The target is a type II toxin-antitoxin system VapC family toxin from Actinomycetes.

Target sequence: MPRSVPCSTRISGSMILLDTHVLLWVLRGEDRLGSNAAQSIATRHPAHYSSVSVMEMTIKAMQGRLEIPGGVCVVLDDVGLRQLPWVGEHAEAMGEFPELAGHDPFDRALVAQAAAEQLTFLTADRRLLALDRPWILDATR

Starting minibinder: SLEQMKFKLNAEHVLYSKVLDFLSKTASEDQKKEIEEAKSEASKLYDKEMKALKKAMKEEKKEEKNQ

The two are predicted to dock like this:
């Protein structure tokens, strides 16, 4: 076996996927981000952002509903976040969450992606938090 | 771009500030003093850099108008 693995390099729990709104809070420096969430982002390197969130932000920016920087992926990468590409297996995983049929399609995709990749999902969406999944955590805390 | 730099500066500042808030929850009185000094220094640096950035953005916008 190649090593003793220090406890700090095998952080208990999964790495993180940020929902789109949390990602926007980080980009804009908004005070809504909780200190527990910020610490989790800092210690579970890297925290991930989904290519689905980039698509959602791009669509809303095209509609005039959102202002984002040109080259938003460059900014997110420079801040230390890692892009998680969307793949077909993530789309198939959406079928494992029929209880989300009434939710926003982007939220449904992100939840499925987090589950498929065994990531902790940080969100402030009260309906998603009400699912009481140990891997869906409140971004305001 | 200057716009990209603005978003990066804001993101880095909020993450750093909130991590310090987290550390303060379990800090000793000496550690809390050190944390408050770090927050004060970080805020001063952020204000300085943001002021310079806003000035540069204003100058860029003025140059575009004159073209």
């Amino acid at each position: 076996m190649p090593r003793s693995v220090p406890c700090s390099t095998r952080i208990s729990g999964s790495m993180i996927l940020l929902d789109t709104h949390v990602l926007l809070w980080v980009l804009r420096g908004e005070d809504r981000l909780g200190s527990n969430a910020a610490q989790s982002i800092a210690t579970r390197h890297p925290a991930h952002y989904s290519s689905v969130s980039v698509m959602e932000m791009t669509i809303k920016a095209m509609q005039g509903r959102l202002e984002i920087p040109g080259g938003v992926c460059v900014v997110l990468d420079d801040v230390g976040l890692r892009q998680l590409p969307w793949v077909g297996e993530h789309a198939e995983a959406m079928g494992e969450f029929p209880e989300l049929a009434g939710h926003d399609p982007f939220d449904r995709a992100l939840v499925a992606q987090a589950a498929a990749e065994q990531l902790t999902f940080l969100t402030a969406d009260r309906r998603l938090l009400a699912l009481d999944r140990p891997w869906i955590l409140d971004a305001t805390r | 771009s200057l716009e990209q730099m603005k978003f990066k500066l804001n993101a880095e500042h909020v993450l750093y500030s909130k991590v310090l808030d987290f550390l303060s929850k379990t800090a000793s009185e000496d550690q809390k003093k050190e944390i408050e000094e770090a927050k004060s220094e970080a805020s001063k640096l952020y204000d300085k850099e943001m002021k310079a950035l806003k000035k540069a953005m204003k100058e860029e916008k003025k140059e575009e108008k004159n073209q």

All structures and binding effects here are computed, not measured, and may be mistaken.

What does F7V+V19M do to the starting design? Binder Phe7 rests against target Leu27, Ile68 and Pro69, and binder Val19 against target Ala38. The variant is far less likely to bind, by the model, and is dropped. It has no reliable placement on the target. Losing the aromatic ring is a plausible cause, but the edits are not separated.

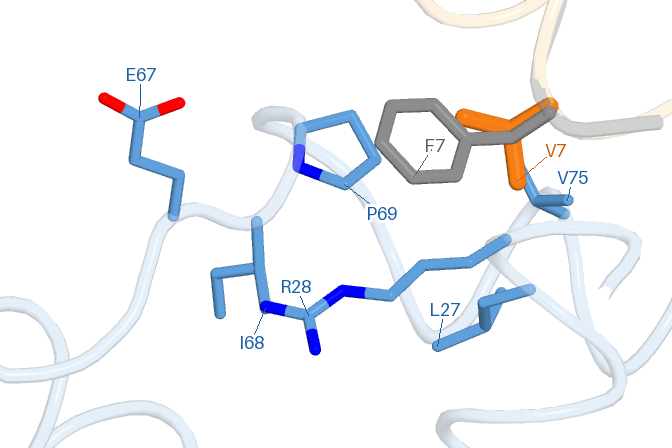
F7V near target Leu27, Ile68 and Pro69, with the old side chain gray, the new one orange and target residues blue. Each close-up shows one of several predicted models, with close polar atoms joined by dashes; some don't hold up in repeat predictions, and the text doesn't count them.

How does E12L fare, given that binder Glu12 only grazes target Asp78? It is expected to enhance affinity, and the variant becomes the working design. Leu12 meets target Val79, while binder Lys8 gains a salt bridge to target Asp78 and packing against Val75 and Val79. Leucine probably both covers a hydrophobic spot and removes repulsion between two acids.

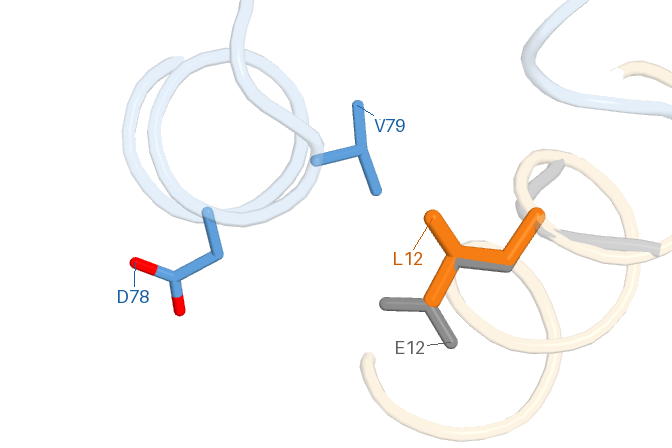
E12L beside target Asp78 and Val79.

What follows from F7Y+V14N+K18N+F22N? Binder Phe7 lies on the target's Leu27 patch, Val14 on its Gly29, and Phe22 on its Ser35, Asn36 and Gln39. Binder Lys18 forms a salt bridge with target Asp31 and hydrogen bonds to the Asp31 and Leu33 backbone. The variant is far inferior by the score and is discarded. Tyr7, Asn14 and Asn22 each gain a hydrogen bond, but Asn18 retains only a contact with target Ala38. Losing the lysine's network may outweigh those gains, though no edit is isolated.

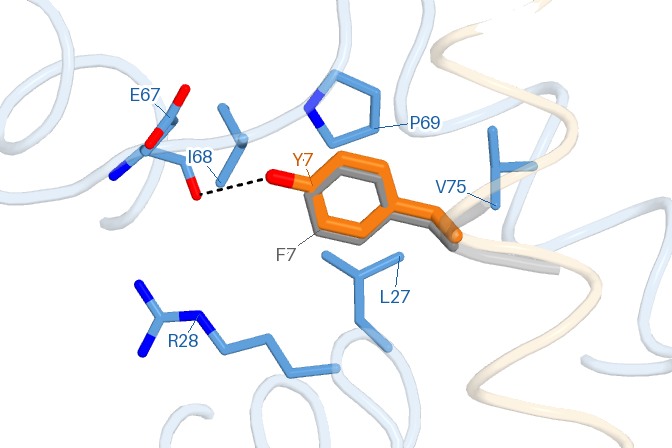
F7Y among target Leu27, Glu67, Ile68 and Pro69.

Does E3A matter, when binder Glu3 merely brushes target Ile68, Pro69 and Gly70? It is expected to reduce affinity sharply, so Glu3 stays. No dependable complex emerges, which such faint contacts do not explain.

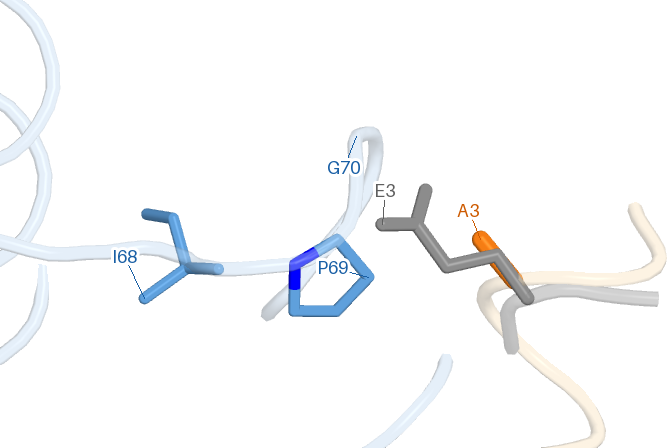
E3A near target Ile68, Pro69 and Gly70.

What happens with K25S, where binder Lys25 hydrogen-bonds to target Ser35 and Asn36? By the model, this variant is much less likely to bind, and it is set aside. Ser25 makes no lasting contact, binder Leu15 loses target Ala38 and Ile41, and binder Lys18 loses its bond to the target's Asp31 backbone. Serine seems too short to secure this end of the helix.

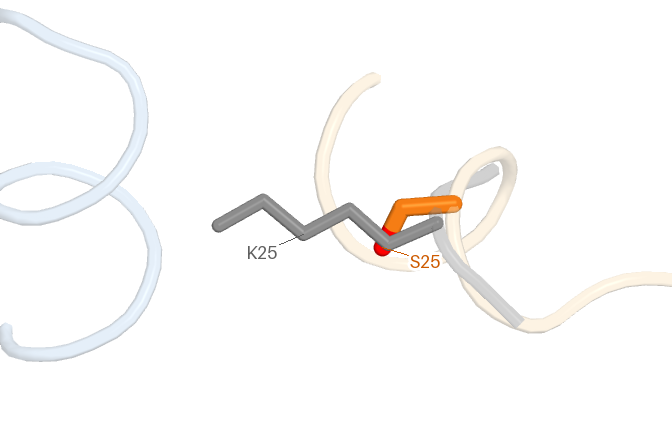
K25S with the old binder laid onto the new pose and no target residue close enough to draw.

How does V19T+D30E compare? Binder Val19 sits against target Ala38 and Gln39, while Asp30, in the binder's second helix, has no stable target contact. The variant is superior by the score, and both edits carry forward. Thr19 only skims target Ala38, Gln39 and Ala42, and Glu30 stays off the interface, so the contacts leave the gain unexplained.

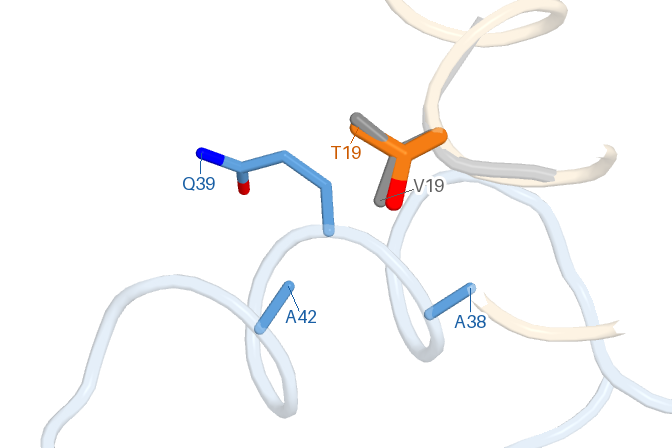
V19T facing target Ala38, Gln39 and Ala42.

What is the effect of F22A, which removes a binder ring lying across target Ser35, Asn36 and Gln39? It is expected to reduce affinity and is not kept. Ala22 still meets Ser35 and Gln39 but misses Asn36. Binder Ala11 gains a backbone hydrogen bond with target Val26, while binder Lys18 loses part of its hold on target Asp31. The ring may help seat the helix in this particular sequence.

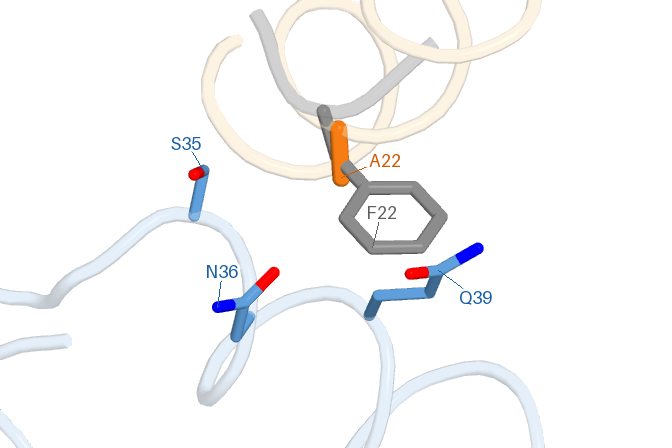
F22A beside target Ser35, Asn36 and Gln39.

Where does M5Q+V14I+L23Q+E37K stand? Of the binder residues replaced, only Val14 steadily touches the target, at Gly29 and Leu33. The variant is more likely to bind, by the model, and becomes the working design. Ile14 lies against target Gly29 and Glu30, while the other new residues make no steady contact. A larger branched side chain may fit this loop better, but the edits away from the interface could equally contribute.

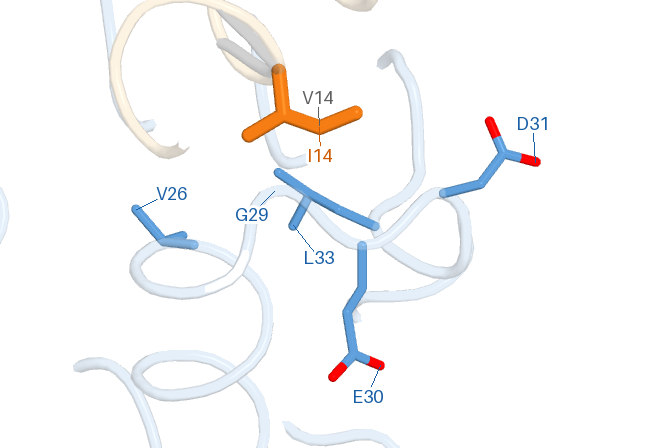
V14I near target Gly29, Glu30 and Leu33.

What comes of F22A+K25Q? Binder Phe22 and Lys25 both engage target Ser35 and Asn36, and the ring also meets Gln39. The variant is about level by the score, so the working design stands. Ala22 touches target Ser35 and Gln39, and Gln25 hydrogen-bonds to Ser35. Contact with Asn36 appears dispensable here. Either Gln25 or the recently adopted edits could be why alanine is now tolerated.

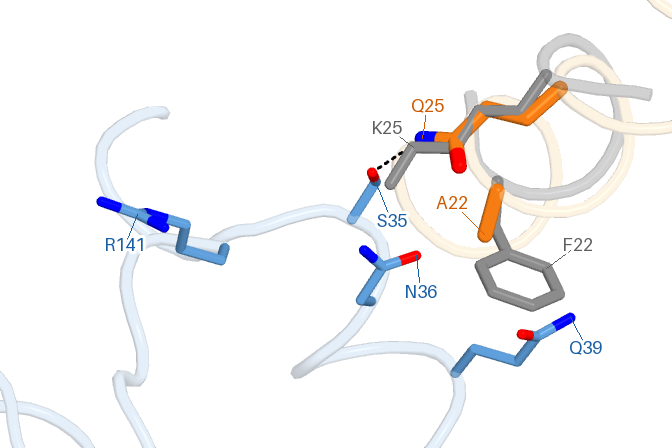
F22A+K25Q with target Ser35, Asn36, Gln39 and Arg141.

How does the design respond to I14W+F22T? Binder Ile14 contacts target Gly29 and Glu30, and binder Phe22 covers target Ser35, Asn36 and Gln39. The pair is expected to reduce affinity greatly and is rejected. The binder cannot be placed with confidence. Tryptophan may be too bulky for the loop, although threonine, a weak helix former, could share responsibility.

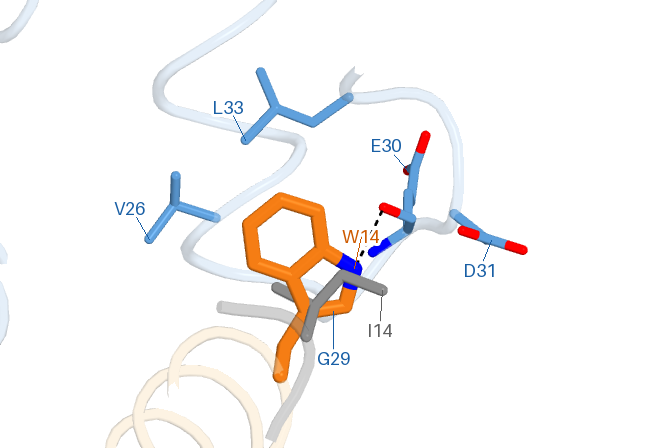
I14W near target Val26, Gly29 and Glu30.

What about K25Q+E64N? Binder Lys25 bonds to target Ser35 and Asn36, whereas binder Glu64 has no regular partner on the target. By the model, the variant is about as likely to bind as the working design, which is retained. Gln25 keeps the hydrogen bond to Ser35, suggesting that reach and a polar tip matter more here than positive charge.

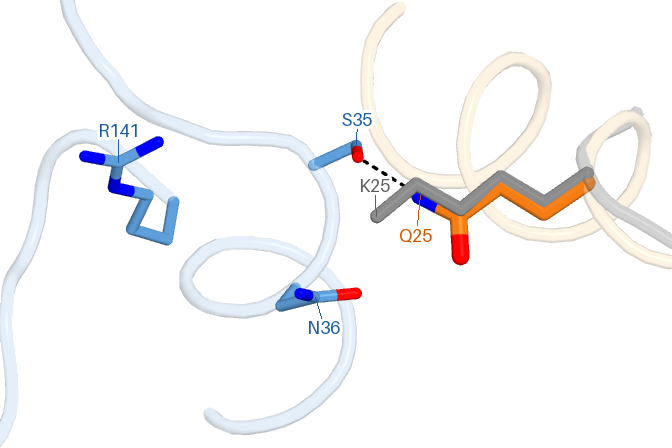
K25Q beside target Ser35, Asn36 and Arg141.

What does F7S+K8E+N10K+F22L bring? Binder Phe7 covers the target's Leu27 patch, Lys8 pairs with its Asp78, Asn10 touches its Arg28, and Phe22 lies by its Ser35. The result is far inferior by the score and is not adopted. No trustworthy pose is found. Serine gives up the ring's hydrophobic surface, and Glu8 and Lys10 would each face a like charge, so several causes are plausible.

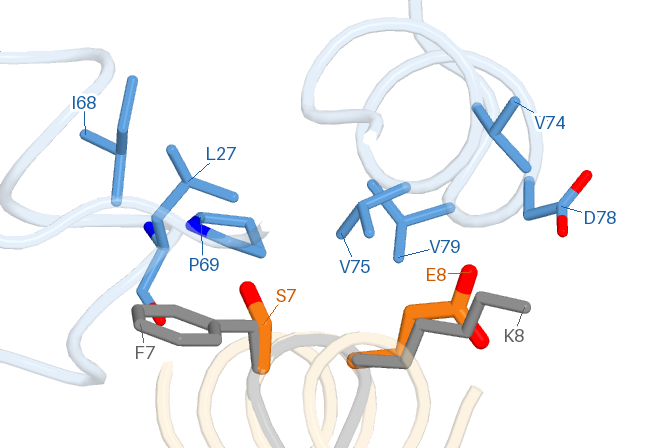
F7S+K8E, with the variant laid onto the earlier design's pose, near target Leu27, Ile68, Pro69 and Asp78.

How does N10S+K25Y perform, with binder Asn10 touching target Arg28 and binder Lys25 bonded to target Ser35 and Asn36? It is less likely to bind, by the model, and neither edit is kept. Ser10 hydrogen-bonds to the target's Gly29 backbone, but Tyr25 finds no steady partner, and binder Lys18 loses its backbone bond to target Asp31. The resemblance to K25S points toward position 25 without proving it responsible.

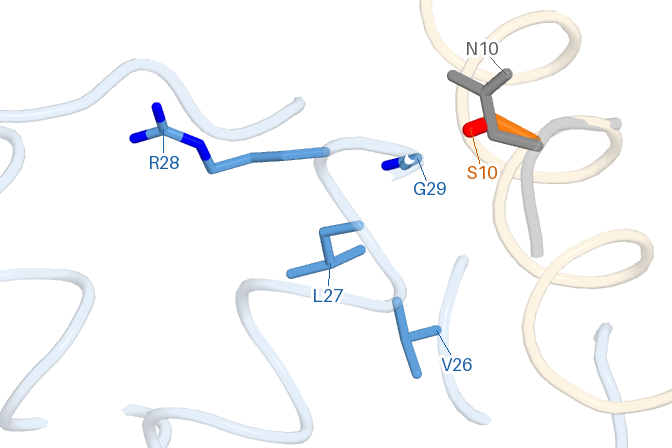
N10S alongside target Val26, Leu27, Arg28 and Gly29.

What results from I14V+F22A, which trims binder side chains lying on target Gly29 and Glu30 and on target Ser35, Asn36 and Gln39? Affinity is expected to stay much the same, and the working design remains. Val14 keeps Gly29, and Ala22 keeps Ser35 and Gln39. Neither larger side chain seems essential now, which cautions against crediting Ile14 alone for the earlier gain.

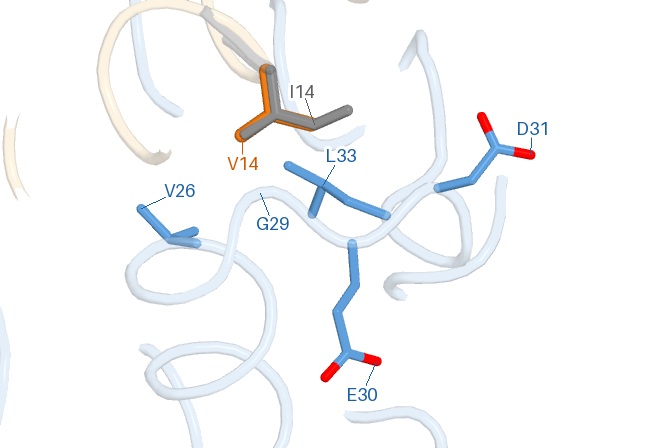
I14V near target Gly29, Glu30 and Leu33.

How does E3Q+Q4K+K8L+D21V turn out? Binder Glu3 touches the target's Pro69, Gln4 bonds to its Gly70 backbone, Lys8 pairs with its Asp78, and Asp21 grazes its Ser35. The variant is comparable by the score and is not carried forward. Gln3 now supplies the Gly70 bond that Lys4 lacks. Leu8 lies against target Asp78 and Val79 without a salt bridge, Val21 meets target Ser35, and binder Leu12 loses Val79. Gains and losses may roughly cancel.

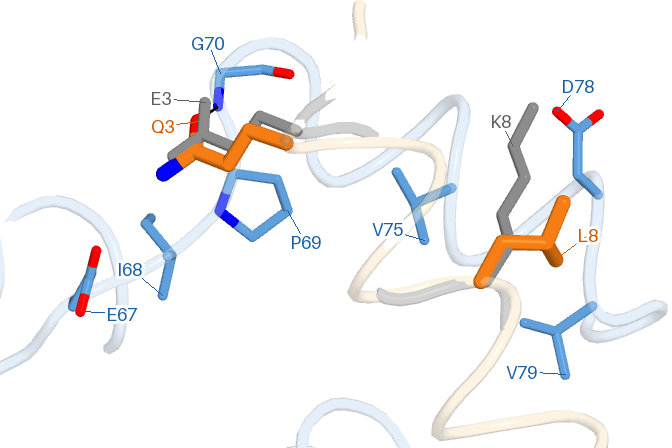
E3Q+K8L with target Pro69, Gly70, Asp78 and Val79.

What happens under K6E+L12F+I14V+T19E? Binder Lys6 has no steady contact, Leu12 meets the target's Val79, Ile14 rests on its Gly29 and Glu30, and Thr19 skims its Ala38, Gln39 and Ala42. A large reduction in affinity is expected, and the variant is dropped. Its position on the target is uncertain. Since Val14 is tolerated elsewhere, the bulk of Phe12 or the new negative charges are likelier causes.

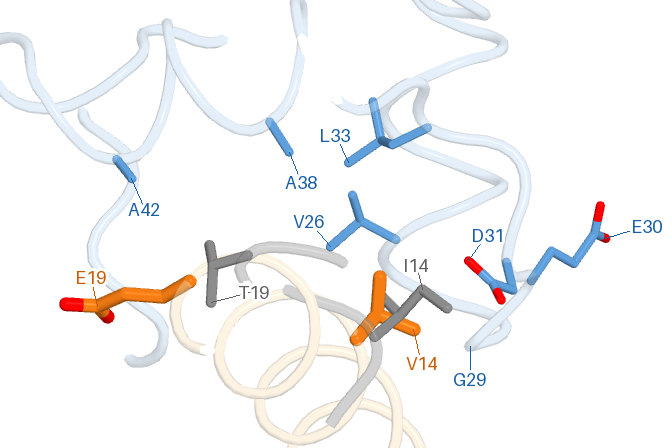
I14V+T19E near target Gly29, Glu30, Ala38 and Ala42.

Does F7Y+T19A shift the balance? Binder Phe7 contacts target Leu27, Ile68 and Pro69, and binder Thr19 lightly touches target Ala38, Gln39 and Ala42. The variant is about equally likely to bind, by the model, and the working design is unchanged. Tyr7 holds Leu27 and Pro69, and Ala19 brushes Ala38 and Gln39. Either ring apparently serves, so the earlier Tyr7 variant probably suffers from its asparagine edits.

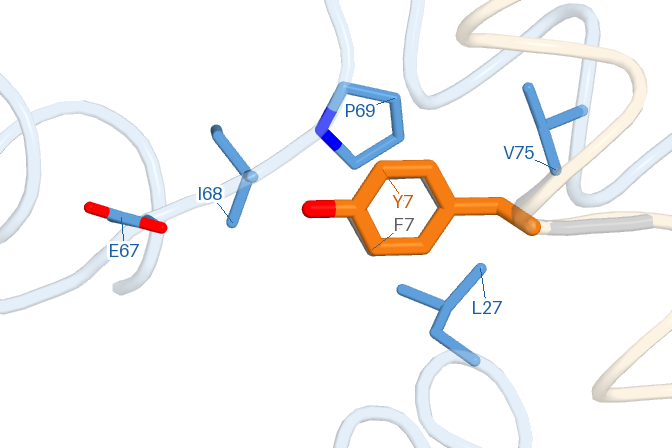
F7Y beside target Leu27, Ile68 and Pro69.

The best design overall carries M5Q+E12L+V14I+V19T+L23Q+D30E+E37K. It is far superior to the start by the score, and its interface is predicted with confidence.

Final sequence: SLEQQKFKLNALHILYSKTLDFQSKTASEEQKKEIEKAKSEASKLYDKEMKALKKAMKEEKKEEKNQ

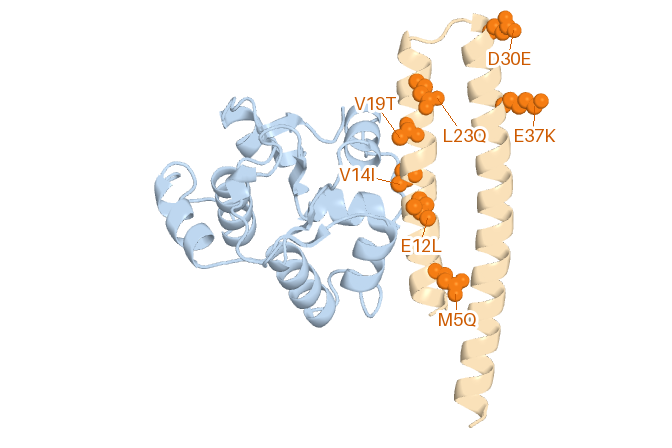
The final complex, with the target pale blue, the binder pale orange and side chains that differ from the start as orange spheres.

The predictions favor a binder that lays one helix along this target, with hydrophobic side chains at its heart. Binder position 7 suits an aromatic ring against target Leu27 and Pro69. Binder Ala11 and Leu15 cover target Val26, Val79 and Ile41, though neither is varied. Leucine at binder position 12, beside target Val79, is the only edit shown to help on its own, and position 14 accepts valine or isoleucine against target Gly29.

Around that core, the predictions favor long polar side chains: binder Lys18 reaching target Asp31 and the loop backbone, lysine or glutamine at 25 reaching target Ser35, and glutamate or possibly glutamine at 3. Binder Lys8 pairs with target Asp78, although leucine is tolerated there alongside other edits. Positions 19 and 22 accept alanine in variants of the final sequence.

The predictions argue most directly against alanine at binder position 3 and serine at 25. With less certainty, because the edits come in groups, they also disfavor small residues at 7, asparagine at 18, bulky rings at 12, 14 or 25, and like charges facing target Asp78 or Arg28.